The target is an HTH luxR-type domain-containing protein from Burkholderiales.

Target sequence: MNDLFKLPGYGYDPSLELVVTAPLFLKLKRAASMNGLSVENFMSQSAEREADRLLMLDELARQRQQHATTVAPKTGAQRPLSKREAEVLTLLSRGCTSSEVAGMLRIQSVTVNDHIKSIYRKLGVNNRAGAVVLASKIGLGP

Starting minibinder sequence: PPIHVRPRPDGSYAFIIEPADIAGMTAHQLLGLFRVAKRLLVDSEPLATEEIRRRVEYLIRREERVIERERQ

This is the structural model for those sequences.
């Protein structure tokens, strides 16, 4: 049995090994050095950052489920964004401020803020970071 | 978790996580690790085989099932 990852558990606890080529290793070592990190810490931070991203997505999904089970309308948690709301969310996901969005769409900032609140409600999120992450998952991100 | 590096006799390198550190990882942490490993294996084709890709995808799917059960 050729096992790139020695799986933990099933009657013994082998280590996990990820084997990379020398050229890939040197690329990773260079990237780590540019960030002031050992290659070991660079890899640990990369895995941790991905875990944090996945945990955020899971928390957003959980919040959507809780919203759907309250007395609030169930259809609100899955409601499609309007054309304008999708445009606003796309610009937010590109890093635009609400003032920049207002200028680009030629609408008032208060109107953009109303769109943002509606986007949060429809996506079941409570902040911009959550909305941007979810937009990427559904294909509206940059 | 601590990741160690060991050169291999064939000139490749291994990133290693010890069993005690694996036991302390959550399903999200394991999934994150396996997704990073998948990206590296796609980008480092000389060592990657279709079997290795399938094994990594199996590990990803396994942790996804653990997370799904925890939601229930």
């Amino acid at each position: 049995m050729n096992d790139l990852f020695k799986l933990p558990g099933y009657g013994y606890d082998p280590s996990l090994e990820l084997v990379v080529t020398a050229p890939l290793f040197l690329k990773l070592k260079r990237a780590a050095s540019m960030n002031g990190l050992s290659v070991e810490n660079f890899m640990s931070q990369s895995a941790e950052r991905e875990a944090d991203r996945l945990l955020m997505l899971d928390e957003l999904a959980r919040q959507r489920q809780q919203h759907a089970t309250t007395v609030a309308p169930k259809t609100g948690a899955q409601r499609p964004l309007s054309k304008r709301e999708a445009e606003v969310l796309t610009l937010l996901s590109r890093g635009c401020t609400s003032s920049e969005v207002a200028g680009m769409l030629r609408i008032q900032s208060v109107t953009v803020n109303d769109h943002i609140k509606s986007i949060y409600r429809k996506l079941g999120v409570n902040n911009r970071a959550g909305a941007v992450v979810l937009a990427s998952k559904i294909g509206l991100g940059p | 978790p601590p990741i160690h590096v060991r050169p291999r006799p064939d000139g490749s390198y291994a990133f290693i996580i010890e069993p005690a550190d694996i036991a302390g990882m959550t399903a999200h942490q394991l999934l994150g690790l396996f997704r990073v490993a998948k990206r590296l294996l796609v980008d480092s084709e000389p060592l990657a085989t279709e079997e290795i890709r399938r094994r990594v995808e199996y590990l990803i799917r396994r942790e996804e099932r653990v997370i799904e059960r925890e939601r229930q």

All structures and binding outcomes here are computational predictions, and none has been measured.

## Candidate 1

In the binder, Ile3 rests against target Met43 and Ser44, Leu59 against target Phe5 and Leu7, and Arg71 forms a salt bridge with target Asp58. What does Ile3→His/Leu59→Val/Arg71→Glu do?

It comes out behind the parent sequence in the prediction. The binder shifts, and although His3 hydrogen-bonds to the backbone of target Glu40, Val59 loses both of leucine's contacts and Glu71 puts a negative charge beside Asp58. Either could contribute.

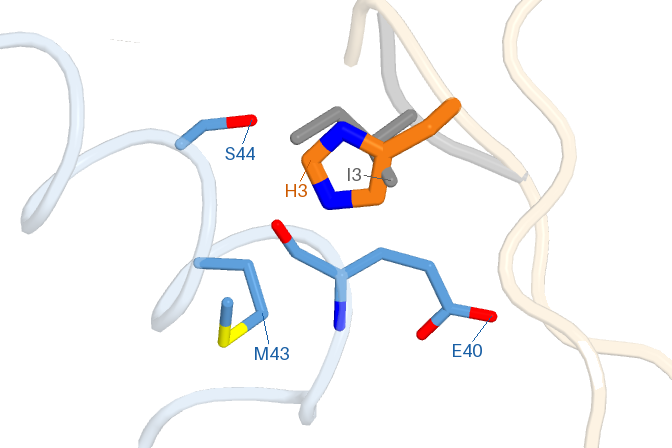
Ile3→His near target Glu40, Met43 and Ser44, with the old side chain gray, the new one orange and target residues blue. Dashes in these pictures mark polar contacts in a single prediction; the description keeps to bonds found in a majority of the models.

## Candidate 2

Binder Leu33 touches target Ala47, Arg35 lies along target Leu54 and pairs with Glu50, and Ile67 grazes target Asp58. How does Leu33→Ile/Arg35→Phe/Ile67→Arg compare?

The prediction puts it level with the parent sequence, which stays. In a shifted pose, Ile33 and Phe35 keep the same neighbors and Arg67 finds no stable partner. The Glu50 salt bridge appears dispensable.

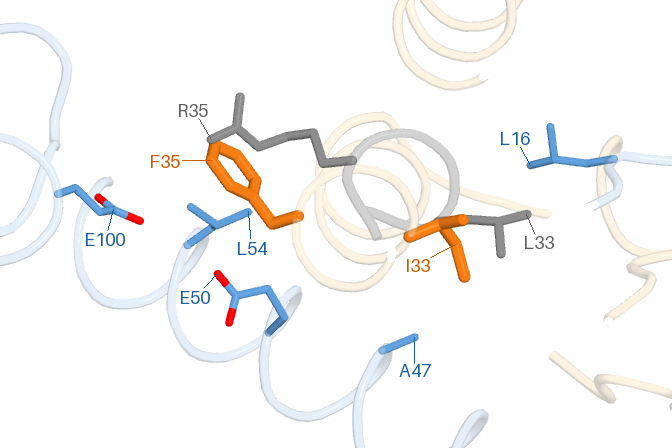
Arg35→Phe and Leu33→Ile near target Ala47, Glu50 and Leu54.

## Candidate 3

The backbone of binder Pro1 hydrogen-bonds to target Ser44, while Val56 and Leu59 both meet target Phe5. What follows from Pro1→Glu/Val56→Glu/Leu59→Ile?

This candidate falls far behind in the prediction. Glu1 bonds to Ser44, but Glu56 and Ile59 lose steady contact, and the displaced binder gives up its bridge to target Asp58. Putting a charge on a hydrophobic face is a plausible cause.

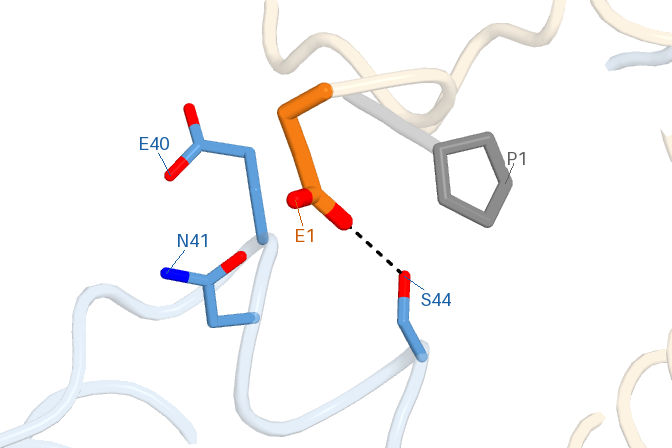
Pro1→Glu near target Glu40, Asn41 and Ser44, with the old binder laid onto the new pose.

## Candidate 4

Binder Ile3 sits against target Met43 and Ser44, Arg55 pairs with target Asp3, and Arg62 brushes target Leu7 and Pro8. Where does Ile3→Leu/Arg55→Glu/Arg62→Pro land?

Far behind the parent sequence, according to the prediction. Leu3 preserves its contacts, but Glu55 loses the salt bridge and the pose moves. Pro62, which cannot donate a backbone hydrogen bond, may also distort the binder's second helix.

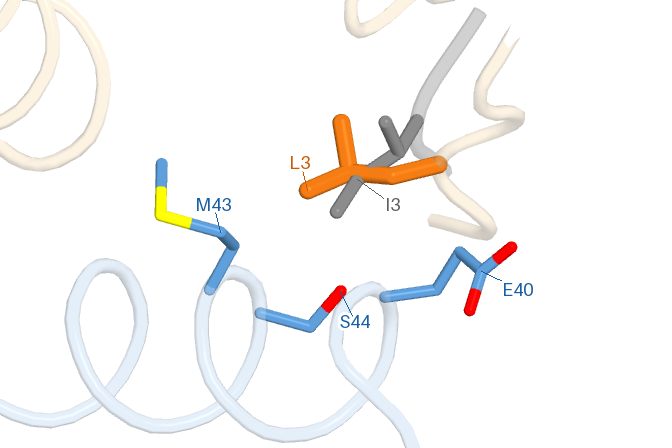
Ile3→Leu near target Glu40, Met43 and Ser44, with the old binder laid onto the new pose.

## Candidate 5

Binder Gln29 only grazes target Ala51. Does Gln29→Asn matter?

The two come out even in the prediction, and the parent sequence remains. Asn29 grazes the same alanine, so shortening this peripheral amide seems to matter little.

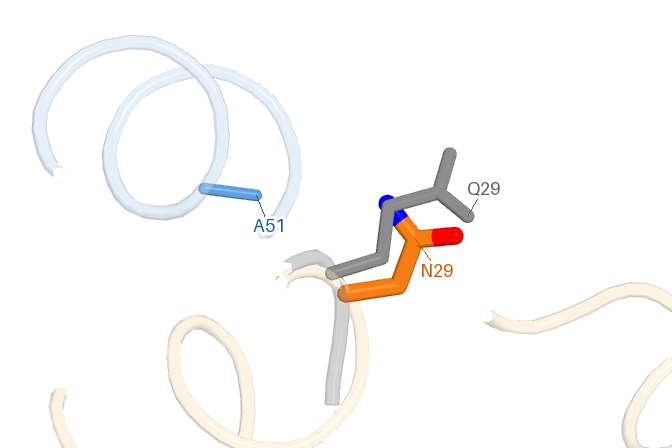
Gln29→Asn beside target Ala51.

## Candidate 6

Binder Arg8, on the first strand, leans on target Val19. What is the effect of Arg8→Phe?

In the prediction it comes out behind. Phe8 still touches Val19, so the local contacts do not explain the result. A flexible positive side chain may better suit a site near target Glu17.

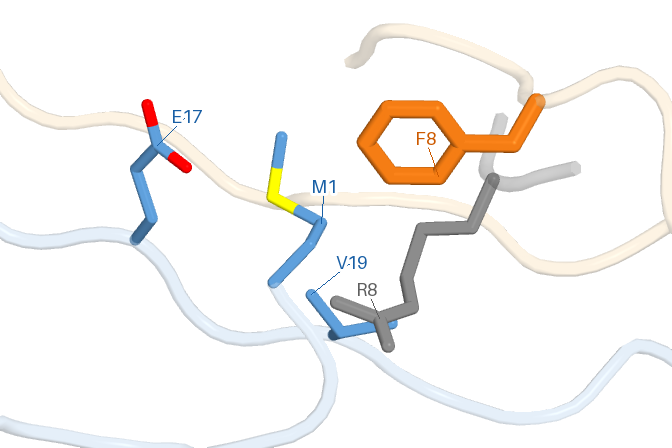
Arg8→Phe near target Glu17 and Val19.

## Candidate 7

Binder Tyr13 pairs its backbone with target Val20 and sets its ring against target Ala22 and Phe25. How does Tyr13→Phe fare?

It comes out ahead in the prediction and becomes the parent sequence. Phe13 keeps all those contacts, while binder Val5 gains a backbone hydrogen bond to target Glu40 and Ala14 meets target Glu17. Some contacts with target Ser44 disappear. Removing the hydroxyl may let the strands settle differently, though the contacts give no clear cause.

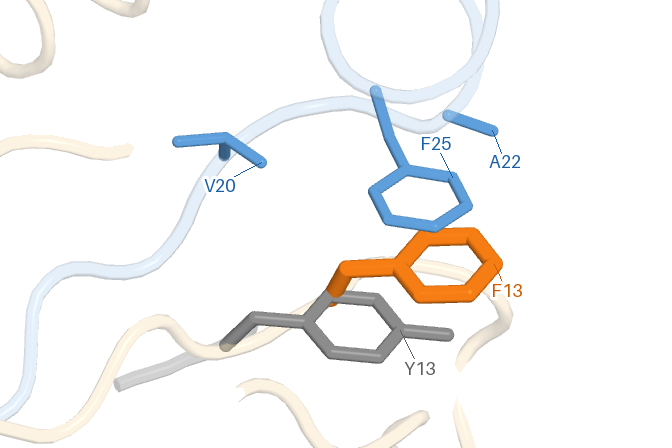
Tyr13→Phe with target Val20, Ala22 and Phe25.

## Candidate 8

Binder Phe13 touches target Ala22 and Phe25, Leu33 meets target Ala47, and Arg35 pairs with target Glu50. What about Phe13→Met/Leu33→Phe/Arg35→Val?

The prediction places it far behind. Met13 loses Ala22, Val35 loses the salt bridge, and Phe33 reaches target Leu16 and Leu18 as the pose shifts. The larger residue at 33 may displace the helix, which valine also suits poorly, but no mutation is isolated.

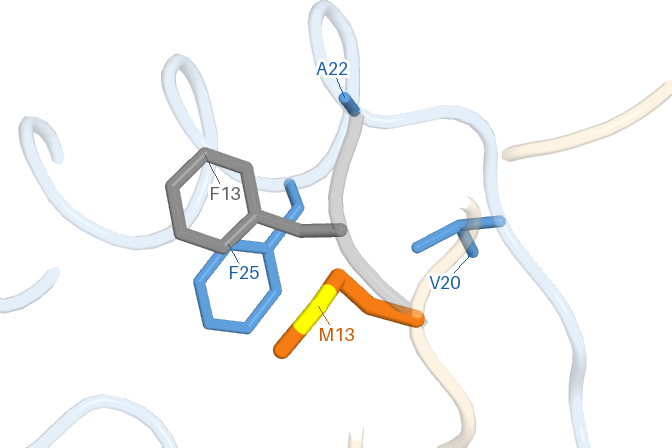
Phe13→Met with target Val20, Ala22 and Phe25.

## Candidate 9

Binder Val5 contacts target Phe25 and Glu40, Asp43 touches target Leu24, and Leu59 meets target Phe5. How does Val5→Arg/Asp43→Leu/Leu59→Ala do?

This one ends up behind in the prediction. Arg5 trades the backbone hydrogen bond to Glu40 for a salt bridge, Leu43 stays against Leu24, and Ala59 touches target Tyr12 instead of Phe5. The new charge pair apparently does not offset the other changes.

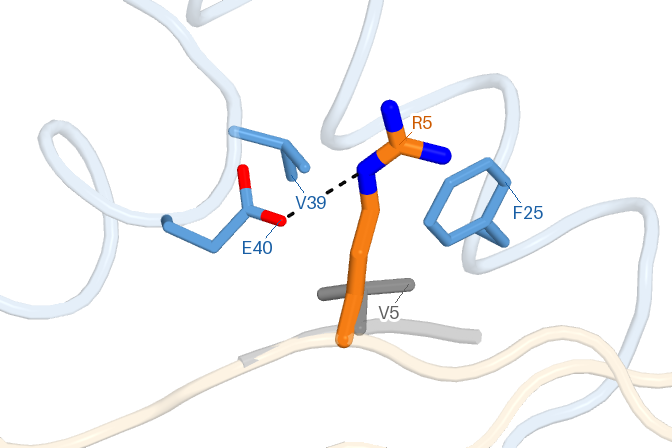
Val5→Arg near target Phe25, Val39 and Glu40.

## Candidate 10

Binder Ile3 touches target Met43, while Leu30 and Glu45 have no lasting target contact. What comes of Ile3→Val/Leu30→Arg/Glu45→Asn?

The candidate comes out ahead in the prediction, and all three mutations pass into the parent sequence. Val3 keeps Met43 and Arg30 remains unengaged. Asn45 hydrogen-bonds to the backbone of target Val19 and nestles against Val20 and Leu24. A short neutral amide plausibly fits this nonpolar spot better than a carboxylate, although Asn45 is not tested alone.

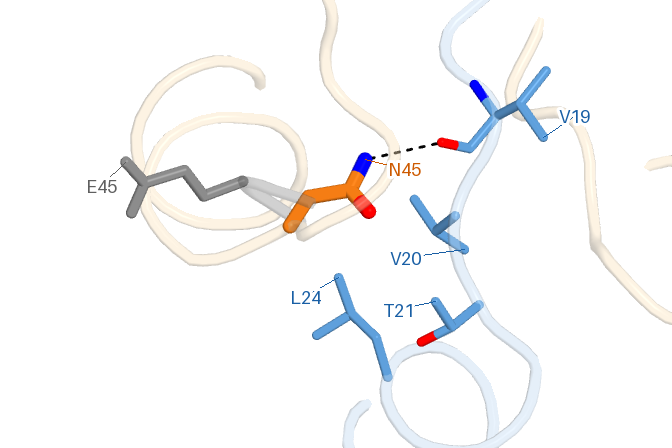
Glu45→Asn with target Val19, Val20, Thr21 and Leu24.

## Candidate 11

Binder Phe13 meets target Ala22 and Phe25, Glu18 skims target Ser15, and Leu47 covers target Val19, Val20 and Thr21. What does Phe13→Asn/Glu18→Lys/Leu47→Tyr change?

The predicted result is about a tie, so the parent sequence is kept. Asn13 loses Ala22 but retains Phe25 and the backbone pairing with Val20, while Lys18 and Tyr47 keep their neighbors. A ring at 13 seems unnecessary in this setting.

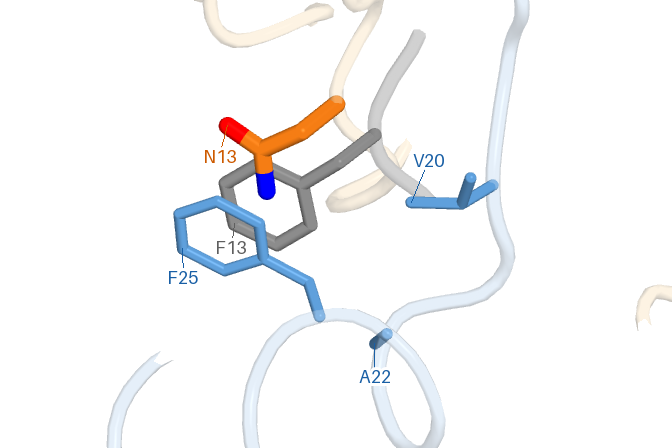
Phe13→Asn with target Val20, Ala22 and Phe25.

## Candidate 12

Binder Ala37 lies just within reach of target Leu18 and Met43. How does Ala37→Leu compare?

It comes out neither ahead nor behind in the prediction and is not carried forward. Leu37 makes firmer contact with Leu18, suggesting that there is room here but little reward for filling it.

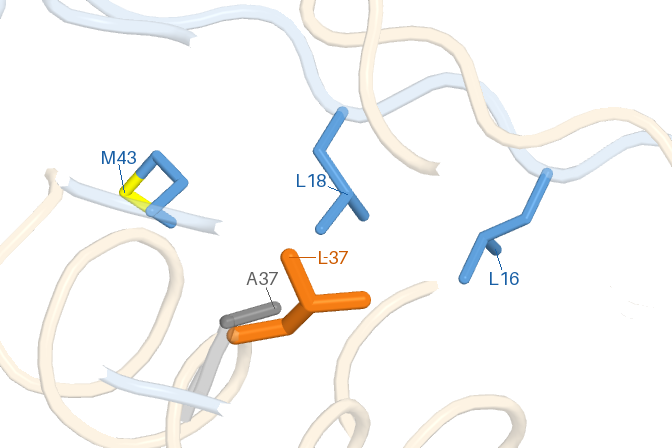
Ala37→Leu near target Leu16, Leu18 and Met43.

## Candidate 13

Binder Leu31 touches target Leu54, Leu40 touches target Leu28, and Leu47 spans target Val19 to Thr21. What happens with Leu31→Asp/Leu40→Ile/Leu47→Ala?

The prediction leaves it far behind. Ile40 adds contacts with target Leu24 and Met43, but Ala47 loses its hold, Asp31 sets a charge against Leu54, and the binder moves. The uncovered target strand and the misplaced charge are both possible causes.

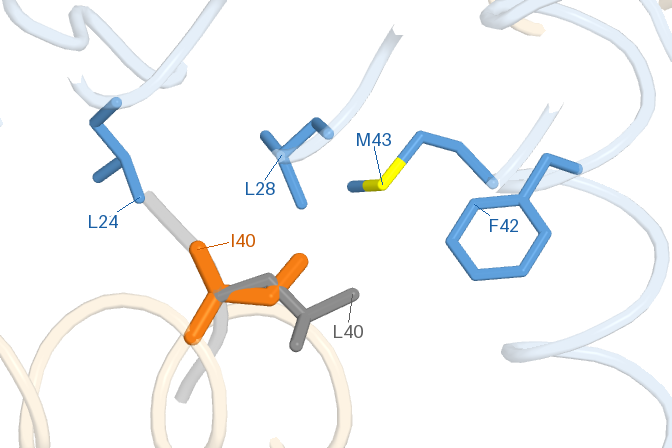
Leu40→Ile among target Leu24, Leu28, Phe42 and Met43.

## Candidate 14

Binder Arg35 lies along target Leu54 and pairs with Glu50, but also approaches the positive Arg53. What does Arg35→Leu do alone?

It draws level in the prediction, and the parent sequence stands. Leu35 keeps contact with Glu50 and Leu54. Losing the attraction and the repulsion together may roughly cancel.

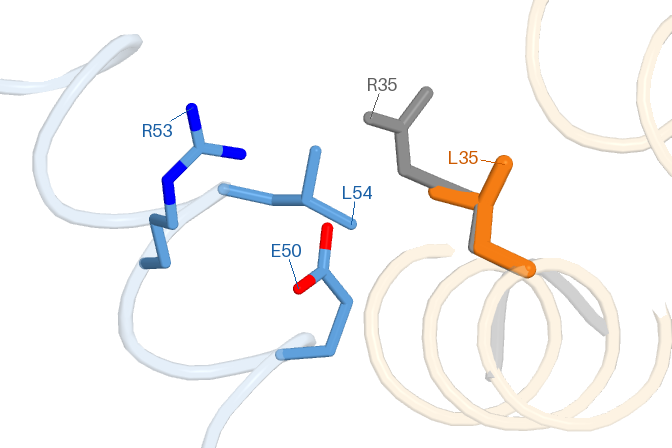
Arg35→Leu with target Glu50, Arg53 and Leu54.

## Candidate 15

Binder Val3 touches target Met43, Phe13 meets target Ala22 and Phe25, and Glu18 skims target Ser15. Where does Val3→Ile/Phe13→Tyr/Glu18→Arg, which restores two starting residues, come out?

About even in the prediction, leaving the parent sequence unchanged. All three positions keep their contacts. Phenylalanine's earlier advantage may therefore depend on context, and Val3 looks an unlikely source of candidate 10's gain.

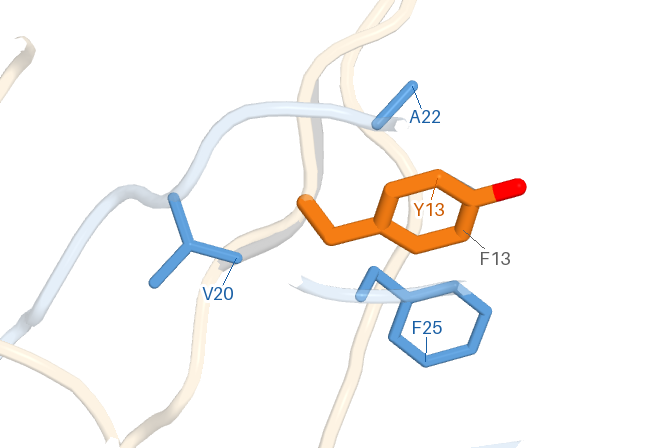
Phe13→Tyr with target Val20, Ala22 and Phe25, with the old binder laid onto the new pose.

## Candidate 16

Binder Arg8 now pairs with target Glu17 as well as touching Val19, Ala20 grazes target Asn2, and Leu31 rests on target Leu54. How does Arg8→Lys/Ala20→Gly/Leu31→Ala fare?

The prediction scarcely separates it from the parent sequence, which is retained. Lys8 preserves both interactions, consistent with a preference for positive charge there. Gly20 loses contact and Ala31 hardly reaches Leu54, so neither original side chain seems essential.

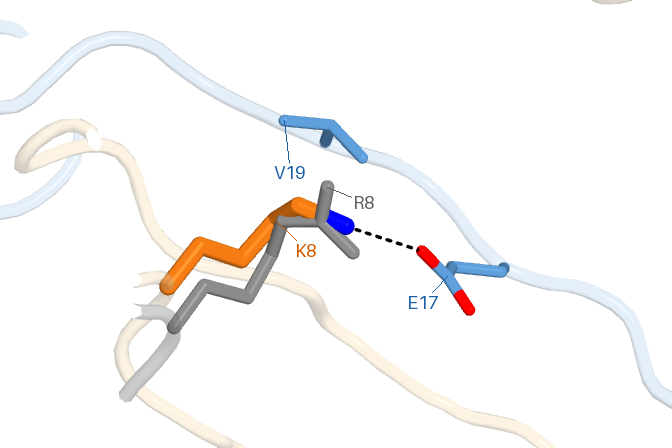
Arg8→Lys with target Glu17 and Val19.

## Candidate 17

Binder Phe13 and Phe15 pair their backbones with target Val20 and Leu18, and both touch target Phe25. Val56 meets target Leu16. What results from Phe13→Pro/Phe15→Pro/Val56→Thr?

It comes out far behind in the prediction, and the binder cannot be placed reliably. Proline lacks the backbone NH used in strand pairing, so the two prolines probably break the shared sheet while also removing two aromatic rings. The part played by Thr56 is unknown.

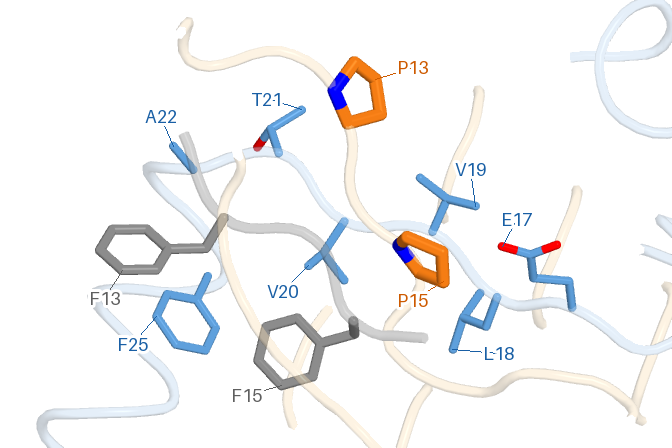
Phe15→Pro and Phe13→Pro near target Leu18, Val20 and Phe25.

## The resulting design

Candidate 10 is the best overall. It carries Ile3→Val/Tyr13→Phe/Leu30→Arg/Glu45→Asn and comes out far ahead of the start in the prediction, with a confidently modelled interface.

Final sequence: PPVHVRPRPDGSFAFIIEPADIAGMTAHQRLGLFRVAKRLLVDSNPLATEEIRRRVEYLIRREERVIERERQ

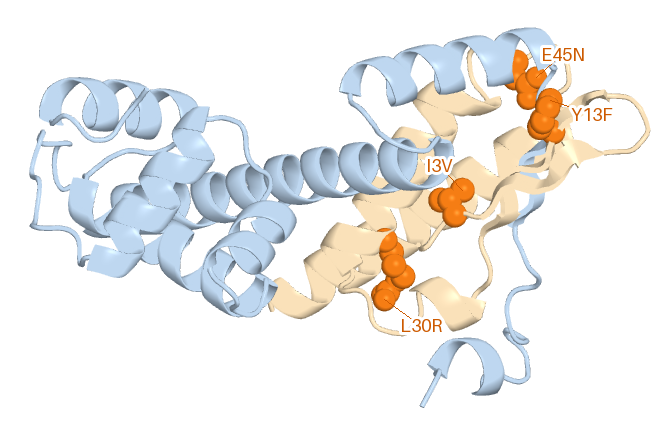
The final complex, with the target pale blue, the binder pale orange and side chains that differ from the start as orange spheres.

The predictions favor a binder that extends the target's strand, with the backbones of binder positions 13, 15 and 17 paired to target Val20, Leu18 and Leu16. Phe15 and Val5 supply hydrophobic cover around target Phe25. Position 13 does well as phenylalanine, though tyrosine and asparagine are tolerated in later combinations. Around the same strand, the favored residues are arginine or lysine at 8, a neutral amide at 45, and a large side chain such as leucine or tyrosine at 47.

On the binder's helices, the predictions favor keeping nonpolar residues at 33, 40, 56 and 59, and arginines at 55, 62 and 71, the last two pairing with target Asp13 and Asp58. This evidence comes from combined mutations and is less certain. Positions 18, 29, 35 and 37 allow some variety. The changes to avoid are proline in the pairing strand or second helix, phenylalanine at 8, and acidic residues facing the target's hydrophobic patches or its own acidic side chains.